Researcher: The target is a phosphoribosyltransferase from Spirochaetota, possibly just one domain of it.

Its sequence is: MKMLEDIKARIREIAFPEIDLIVGIARGGIIPAAMLAGFLKKDLDFIWFQYRNDLHQVVFDSPLCVKLPEKPLSGKKILLVEDRVKTGSTLLKAKEELEKKGGKIISLAVNGKADISLFDENCFPFPWIMNERI

The starting design, a 69-residue minibinder, is: DDDEDEEEIEEAMRSFAEASDDDEELNILKQELIRKLRRYVIRQFKKGKATTKEIVKMLRLTMNFVFKN

Computed backbone of the complex, before any changes:
Amino acid sequence: MKMLEDIKARIREIAFPEIDLIVGIARGGIIPAAMLAGFLKKDLDFIWFQYRNDLHQVVFDSPLCVKLPEKPLSGKKILLVEDRVKTGSTLLKAKEELEKKGGKIISLAVNGKADISLFDENCFPFPWIMNERI
Amino acid sequence: DDDEDEEEIEEAMRSFAEASDDDEELNILKQELIRKLRRYVIRQFKKGKATTKEIVKMLRLTMNFVFKN
């Protein structure tokens, strides 16, 4: 299990490139993006996806972007933050949406493969997630 | 609804501020506060009553409090 201080310590080890804006991929990216925005002293915004079919169809969830960041993106170097990357499909979709708006994307995963990976290990619980508990 | 969420965060912040020097207790309270903060952000987004700017402000203030305290 990783504690908040373990995540913070790992962040301090990274040599971050120049970043203009932190964008968290909600919902998992909310807390780690806020940690990074505080550490790097950069602006923070979010991109939101909805996984439920709104509809009459039987199709399983595909991520649907329901809200783009409100801050201007064109020409900005964006650190795009997700907590866990498994297949990379959500990360790729978020990157594509932000690139359409002119952003220059550097991805970060707390756990999993991205341009920057804090960890790349077996699945572990995050301290900001309420797990099934007694 | 919205007022209850903010009060919950403010109460958790007071509990964290009043905590003892016990590192284990502080870590538990820190994690509880962060989970409540995450829930607040998700709820505010779903309700649509607060602007993103207002949501980010609460998030940033609380995170600064946790990691600077």
């Amino acid at each position: 299990m990783k504690m908040l201080e373990d995540i913070k310590a790992r962040i301090r080890e990274i040599a971050f490139p120049e970043i203009d804006l932190i964008v968290g991929i909600a919902r998992g990216g909310i807390i780690p993006a806020a940690m990074l925005a505080g550490f790097l002293k950069k602006d923070l915004d979010f991109i939101w996806f909805q996984y439920r079919n709104d509809l009459h169809q039987v199709v399983f969830d595909s991520p649907l972007c329901v809200k783009l960041p409100e801050k201007p993106l064109s020409g900005k170097k964006i650190l795009l933050v997700e907590d866990r990357v498994k297949t990379g499909s959500t990360l790729l979709k978020a990157k594509e949406e932000l690139e359409k708006k002119g952003g220059k994307i550097i991805s970060l995963a707390v756990n999993g493969k991205a341009d920057i990976s804090l960890f790349d290990e077996n699945c572990f619980p995050f301290p900001w997630i309420m797990n099934e508990r007694i | 609804d919205d007022d209850e969420d903010e009060e919950e965060i403010e109460e958790a912040m007071r509990s964290f501020a009043e905590a003892s020097d016990d590192d284990e207790e502080l870590n538990i309270l820190k994690q509880e506060l962060i989970r409540k903060l995450r829930r607040y952000v998700i709820r505010q987004f779903k309700k649509g009553k607060a602007t993103t700017k207002e949501i980010v402000k609460m998030l940033r203030l609380t995170m600064n409090f946790v990691f600077k305290n």

Where does it sit?

Modeller: Its second and third helices cover a largely hydrophobic patch formed by target helices, strands and a loop carrying Pro127 and Trp128. All structures and outcomes here are computed predictions, not assay measurements. Each variant is compared with the parent sequence, the best so far.

Researcher: Take Arg35 to Tyr, Phe45 to Tyr, Leu59 to Phe and Phe67 to Val in the binder. The old residues touch target Pro127, Trp48, Phe46 and Met35, respectively.

Modeller: This variant is much less likely to bind, by the model, and has no reliable placement. With so much packing altered at once, no single replacement can be blamed.

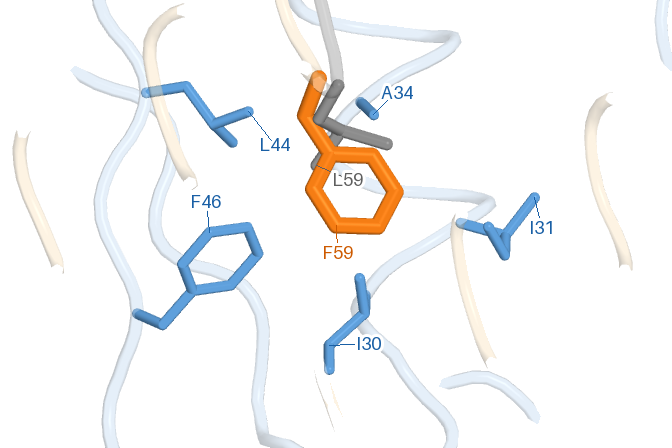
Leu59 to Phe near target Ala34 and Phe46, with the old side chain gray, the new one orange and target residues blue. Only one of the repeated predictions is pictured each time, with dashes for its possible hydrogen bonds; the description keeps to bonds found in a majority of the models.

Researcher: What about Gln31 to Leu, Arg38 to Asp, Val41 to Tyr and Phe67 to Arg? These sit against target Leu4, Trp128, Ile30 and Met35, respectively.

Modeller: Predicted binding becomes far less likely, with no dependable pose. Short, charged Asp and bulky Tyr may fit this hydrophobic surface poorly.

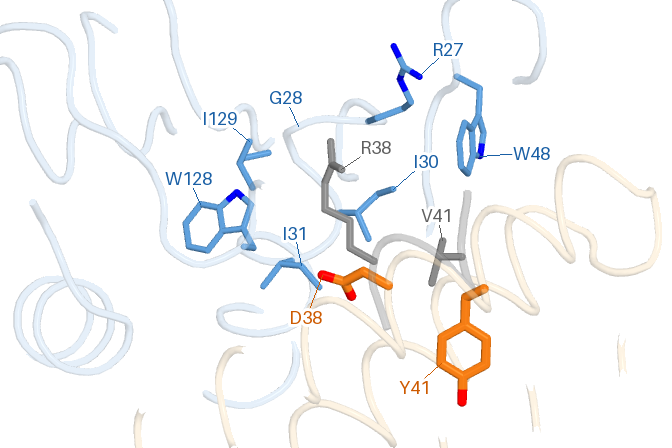
Arg38 to Asp and Val41 to Tyr, overlaid near target Ile30, Ile31 and Trp128.

Researcher: Next are Gln31 to Ile, Arg38 to Asp, Phe45 to Met and Arg60 to Phe. Phe45 rests on target Trp48, and Arg60 hydrogen-bonds to the backbone of target Lys42.

Modeller: The model rates it much less likely to bind and cannot place it confidently. Phe cannot donate that hydrogen bond, which may contribute.

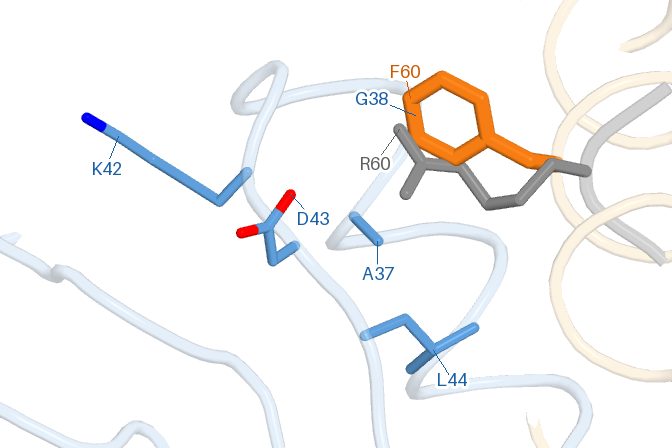
Arg60 to Phe near target Lys42 and Leu44.

Researcher: Consider Arg35 to Gln, Arg39 to Gln, Phe45 to Met and Phe67 to Trp. Arg35 bonds to the target's Pro127 backbone, Arg39 has no steady partner, and Phe67 touches target Lys8 and Met35.

Modeller: This one is more likely to bind, by the model, and becomes the parent sequence. Gln35 keeps the backbone bond, and Met45 packs on target Ala26, Ile30, Phe46 and Trp48. Trp67 spreads onto target Ile11, Arg12, Gly38 and Phe39 and hydrogen-bonds to the Met35 backbone. Its larger ring, with an NH donor, plausibly helps, though its effect is not isolated.

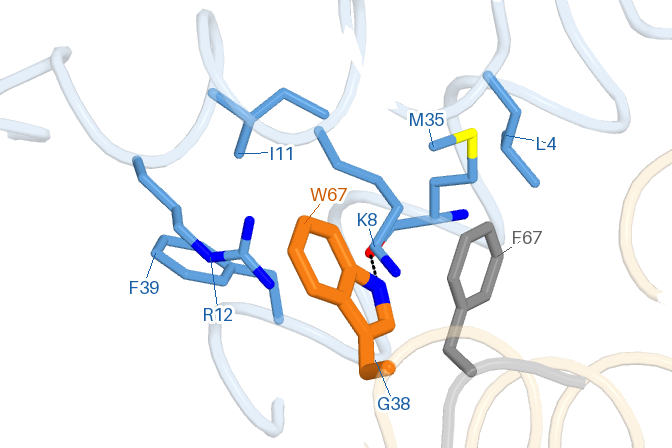
Phe67 to Trp among target Lys8, Ile11, Met35 and Phe39.

Researcher: How about Gln31 to Met, Arg38 to Gln, Arg60 to Met and Met63 to Leu? Met63 lies across target Ile31, Ala34 and Met35, while the others touch Pro127, Trp128 and Lys42, respectively.

Modeller: Binding is less likely in the prediction. Gln38 gains a bond to the target's Trp128 backbone, but Met60 loses the Lys42 bond and Leu63 reaches only Ala34. Those losses may outweigh the gain.

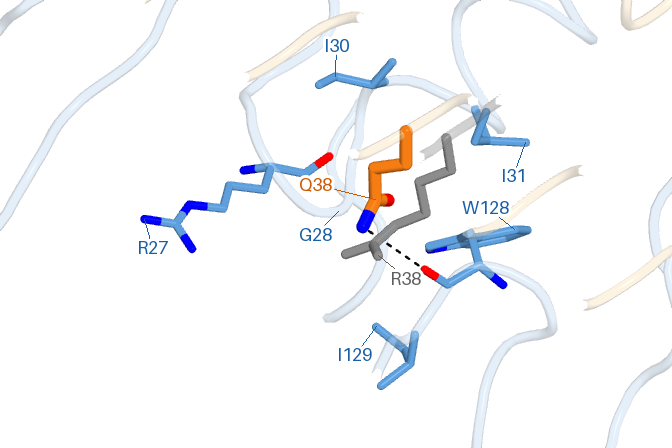
Arg38 to Gln near target Ile30, Ile31 and Trp128.

Researcher: Then Ser20 to Glu, Ile34 to Val, Lys36 to Val and Arg38 to Asn? Ser20 and Lys36 have no steady partners, while Ile34 and Arg38 both pack on target Ile31 and Trp128.

Modeller: The model finds this variant more likely to bind, so all these replacements carry forward. Val34 retains both of those contacts, Val36 grazes target Met130, and Asn38 hydrogen-bonds to the Trp128 backbone. Binder Gln31 and Val66 now reach target Leu4 and Lys8, so smaller side chains may let the helices settle closer.

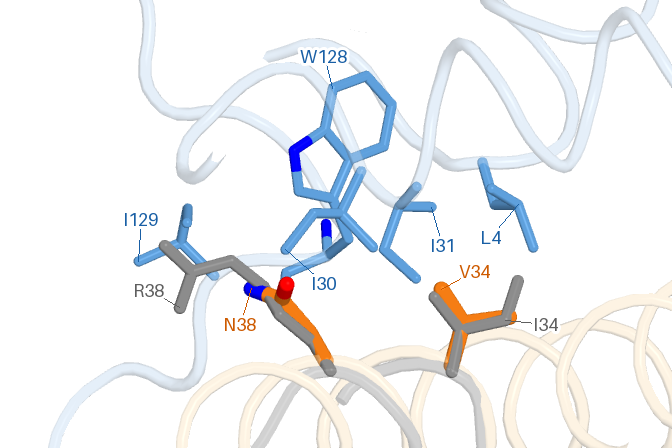
Arg38 to Asn and Ile34 to Val near target Ile31 and Trp128.

Researcher: Now Asn27 to Met, Gln31 to Val, Asn38 to Gln and Met63 to Leu. Asn27 touches target Glu5, and Gln31 now bonds to the target's Leu4 backbone.

Modeller: It is far less likely to bind, by the model. Gln38 preserves the bond to target Trp128, but Val31 loses the Leu4 bond and Leu63 leaves Ile31, which seem likelier causes.

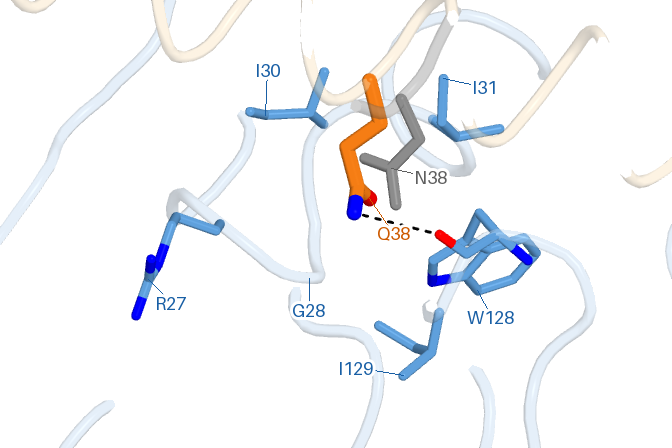
Asn38 to Gln near target Ile31 and Trp128.

Researcher: And Asn38 to His, Val41 to Ser, Arg60 to Met and Met63 to Leu? The old residues contact target Trp128, Ile30, Lys42 and Ala34, respectively.

Modeller: The predicted chance of binding drops sharply. The binder adopts a different pose, in which His38, Ser41 and Met60 have no steady partners. Losing backbone bonds and hydrophobic packing together may unseat it.

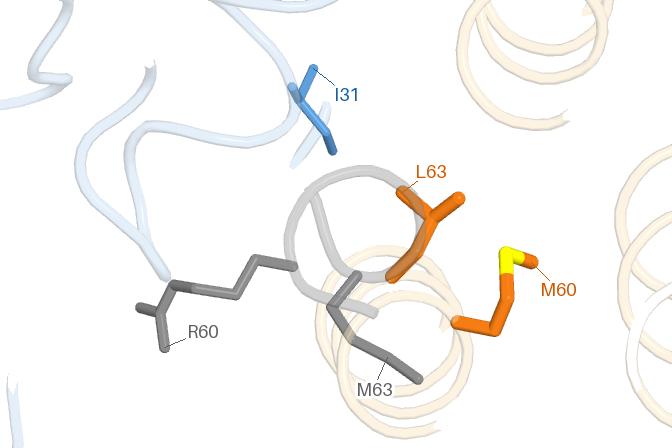
Met63 to Leu and Arg60 to Met, overlaid beside target Ile31.

Researcher: What of Lys46 to Ile and Lys47 to Ser? Lys46 touches target Trp48 and lies close to target Arg27, while Lys47 has no steady contact.

Modeller: By the model, this is more likely to bind, and it is the new parent sequence. Ile46 keeps the Trp48 packing without putting a positive charge beside Arg27. Relieved repulsion is a reasonable explanation, though Ser47, still without a partner, may contribute.

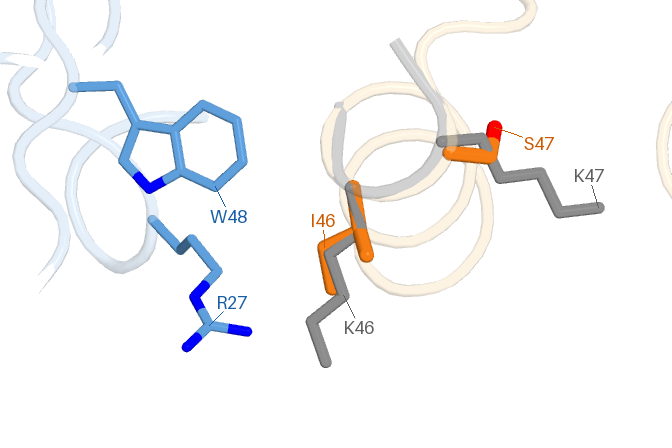
Lys46 to Ile and Lys47 to Ser near target Arg27 and Trp48.

Researcher: Take Gln31 to Ile, Gln35 to Phe, Ile42 to Glu and Met63 to Val. The glutamines bond to the target backbone at Leu4 and Pro127, Ile42 touches Arg27, and Met63 covers Ala34.

Modeller: Binding becomes much less likely, and the model finds no trustworthy pose. Neither Ile nor Phe can make the glutamines' hydrogen bonds, which may matter.

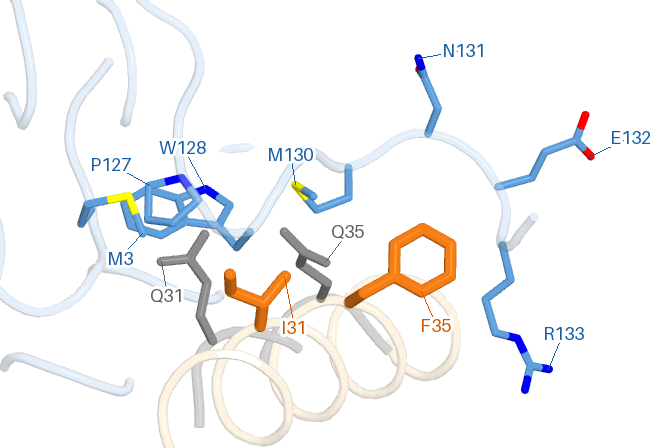
Gln35 to Phe and Gln31 to Ile near target Pro127, Trp128 and Met130.

Researcher: Suppose Gln31 to His, Gln35 to Trp, Asn38 to Met and Leu59 to Tyr. Leu59 nestles among target Ile30, Ala34, Leu44 and Phe46, and the others bond to target backbone.

Modeller: That variant is far less likely to bind, by the model, and its position is uncertain. The rings may crowd the interface while disrupting those bonds.

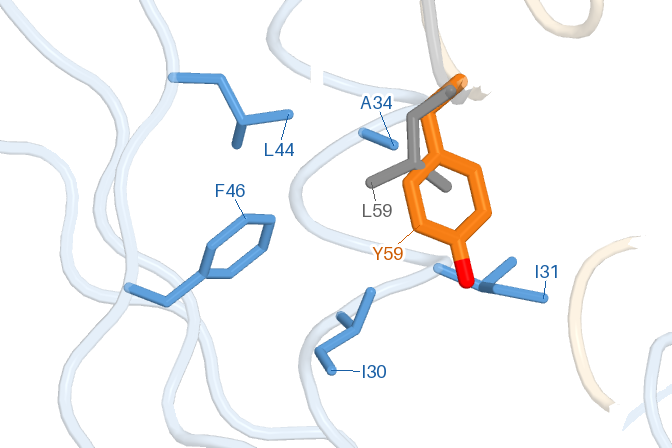
Leu59 to Tyr among target Ile30, Ala34, Leu44 and Phe46.

Researcher: How do Val56 to Ala and Met63 to Leu fare? Val56 touches target Leu44, and Met63 spans Ile31, Ala34 and Met35.

Modeller: The model makes binding much less likely. The pose shifts, and although Ala56 still touches target Leu44, Leu63 keeps only Ala34. Branched Leu probably lacks Met's flexible reach, but the smaller Ala may also cost packing.

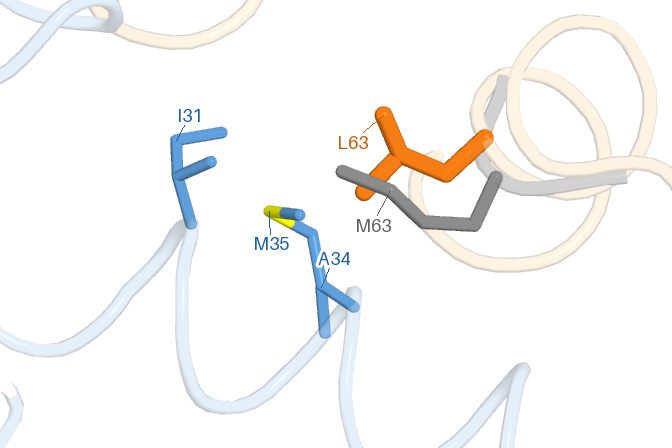
Met63 to Leu near target Ile31, Ala34 and Met35.

Researcher: And Val56 to Ile with Arg60 to Lys, where the old residues meet target Leu44 and the Lys42 backbone?

Modeller: It is about as likely to bind, by the model, so the parent sequence stays. Ile56 adds contact with target Phe46, and Lys60 trades the backbone bond for a salt bridge to target Asp43. The gains may simply balance the loss.

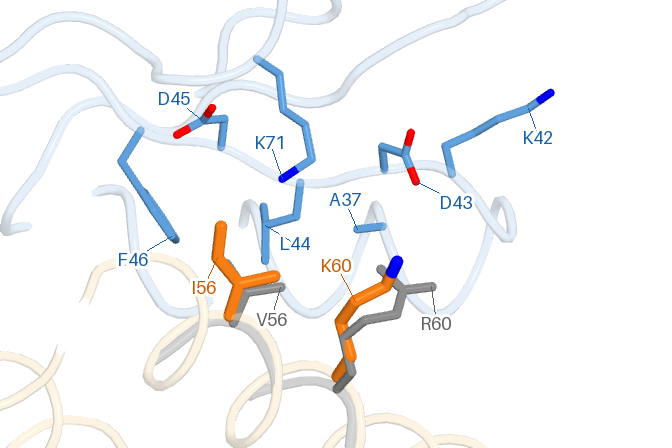
Arg60 to Lys and Val56 to Ile near target Lys42, Asp43, Leu44 and Phe46.

Researcher: Consider Gln31 to Val and Asn38 to Val. These amides bond to the target backbone at Leu4 and Trp128.

Modeller: Predicted binding is far less likely. The valines still touch target Leu4 and Ile31, but both hydrogen bonds vanish. Hydrophobic contact apparently cannot substitute, and Val is also a weaker helix former than Gln.

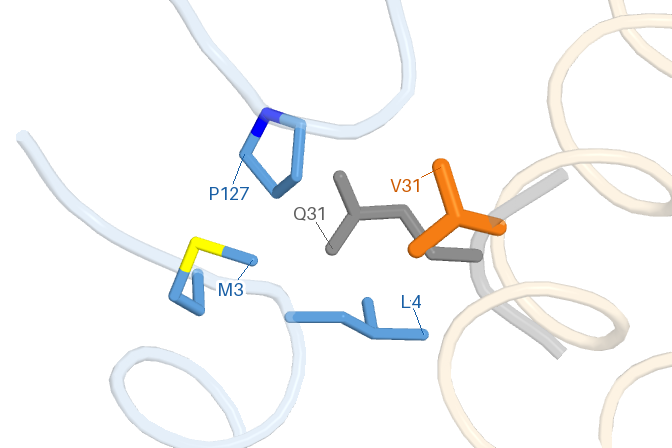
Gln31 to Val near target Met3, Leu4 and Pro127.

Researcher: What about Asn27 to Arg, Gln35 to Leu, Leu37 to Phe and Arg60 to Lys? They currently contact target Glu5, Pro127, Ile31 and Lys42, respectively.

Modeller: This is much less likely to bind, by the model. Leu35 packs on target Trp128 and Met130 but loses the Pro127 bond, and Phe37 has no steady partner. These are the likelier culprits, since Arg27 still touches Glu5 and Lys60 is tolerated alongside Ile56.

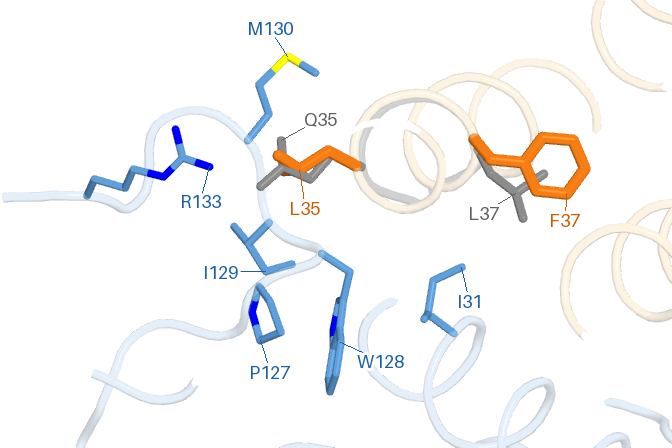
Gln35 to Leu and Leu37 to Phe near target Ile31, Pro127 and Trp128.

Researcher: Then Val56 to Glu and Leu59 to Phe, both at positions packed against target Leu44?

Modeller: The modelled likelihood of binding falls steeply. Glu56 leaves Leu44 for a salt bridge with target Lys71. Phe59 keeps the old partners, yet binder Arg60 loses its backbone bond and Met63 loses target Ile31, suggesting that the ring may nudge the helix away.

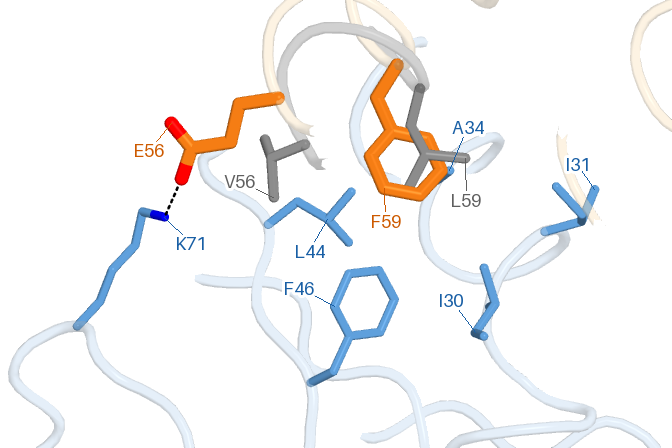
Leu59 to Phe and Val56 to Glu near target Leu44, Phe46 and Lys71.

Researcher: Next, Lys30 to Glu and Leu59 to Arg. Lys30 lies near the like-charged target Lys8, and Leu59 sits in its hydrophobic pocket.

Modeller: It is far less likely to bind, by the model, with no credible pose. Glu30 should ease the repulsion, so burying Arg59's charge is the more plausible problem.

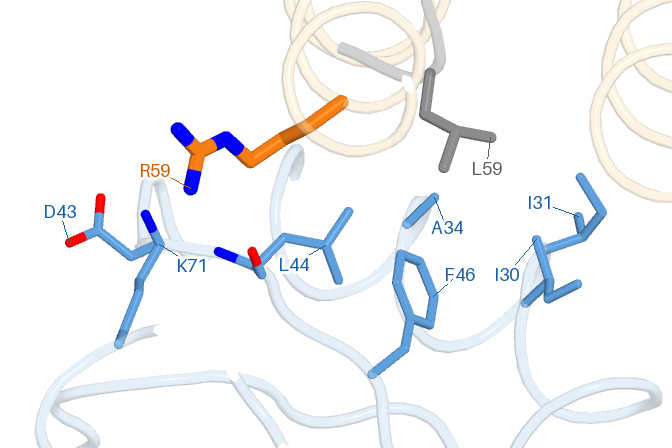
Leu59 to Arg, overlaid near target Ile30, Ala34, Leu44 and Phe46.

Researcher: And Val34 to Phe with Met63 to Gln? Val34 touches target Ile31 and Trp128, and Met63 covers Ile31, Ala34 and Met35.

Modeller: The model judges binding much less likely. Phe34 adds target Leu4, but Gln63 touches only Gly38. A polar amide probably covers Met63's hydrophobic patch poorly, and Phe34 may also be too bulky.

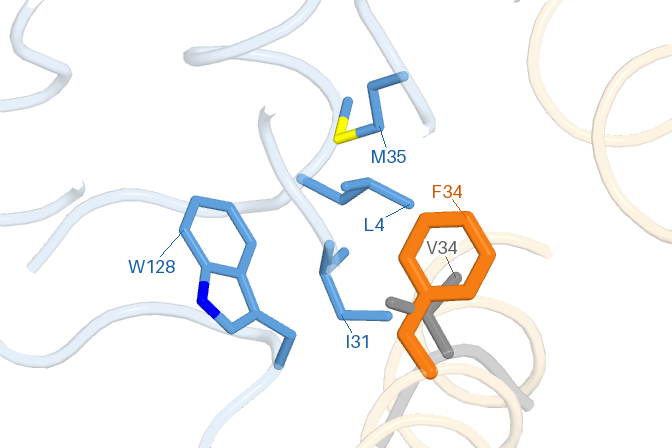
Val34 to Phe near target Leu4, Ile31 and Trp128.

Researcher: What of Gln35 to Arg, Leu59 to Met, Met63 to Phe and Asn69 to Arg? Gln35 bonds to target Pro127, Leu59 and Met63 share Ala34, and Asn69 only brushes Arg12.

Modeller: Binding is far less likely by the model, which settles on no firm pose. Arg35 makes the Pro127 bond in the starting design, so reshaped packing at binder positions 59 and 63 seems more suspect.

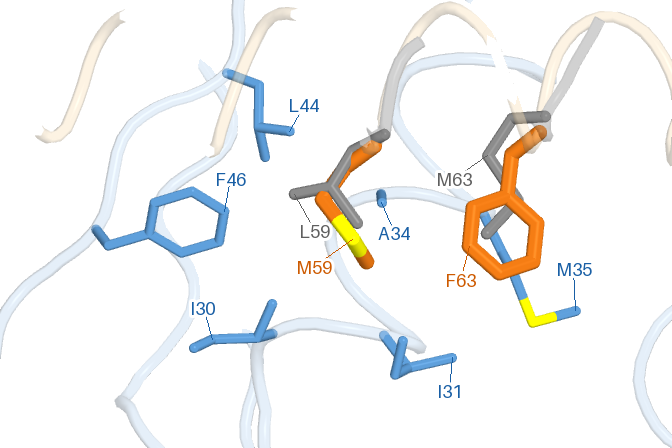
Leu59 to Met and Met63 to Phe near target Ile31, Ala34, Met35 and Phe46.

Researcher: Which design is best overall?

Modeller: The parent sequence that gained Ile46 and Ser47. It has a confidently predicted interface and is far more likely to bind than the starting design, by the model.

Its sequence is: DDDEDEEEIEEAMRSFAEAEDDDEELNILKQELVQVLNQYVIRQMISGKATTKEIVKMLRLTMNFVWKN

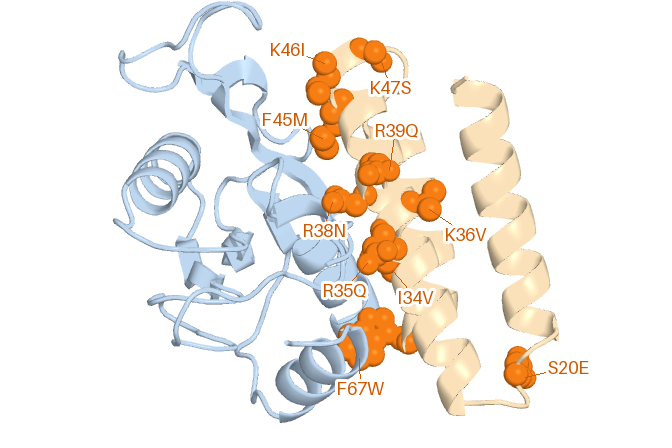
The whole final complex, with the target pale blue, the binder pale orange and side chains that differ from the start as orange spheres.

Researcher: So what does this target want from a binder?

Modeller: The predictions favor a fitted hydrophobic core edged by hydrogen bonds to target backbone, though replacements came in groups, so individual roles are inferred. On the binder's second helix, the amides Gln31, Gln35 and Asn38 bond to target Leu4, Pro127 and Trp128. Compact Val34, Leu37 and Val41 cover target Ile31 and Ile30, while Met45 and uncharged Ile46 meet Trp48.

On the third helix, they favor Val or Ile at 56, Leu59 against target Phe46, flexible Met63 across Ile31, Ala34 and Met35, a positive side chain at 60, and broad Trp67 near Ile11 and Phe39. They disfavor hydrophobic replacements for the bonding amides, extra bulk or charge at binder position 59, branched or polar side chains at 63, and a positive charge at 46 beside target Arg27.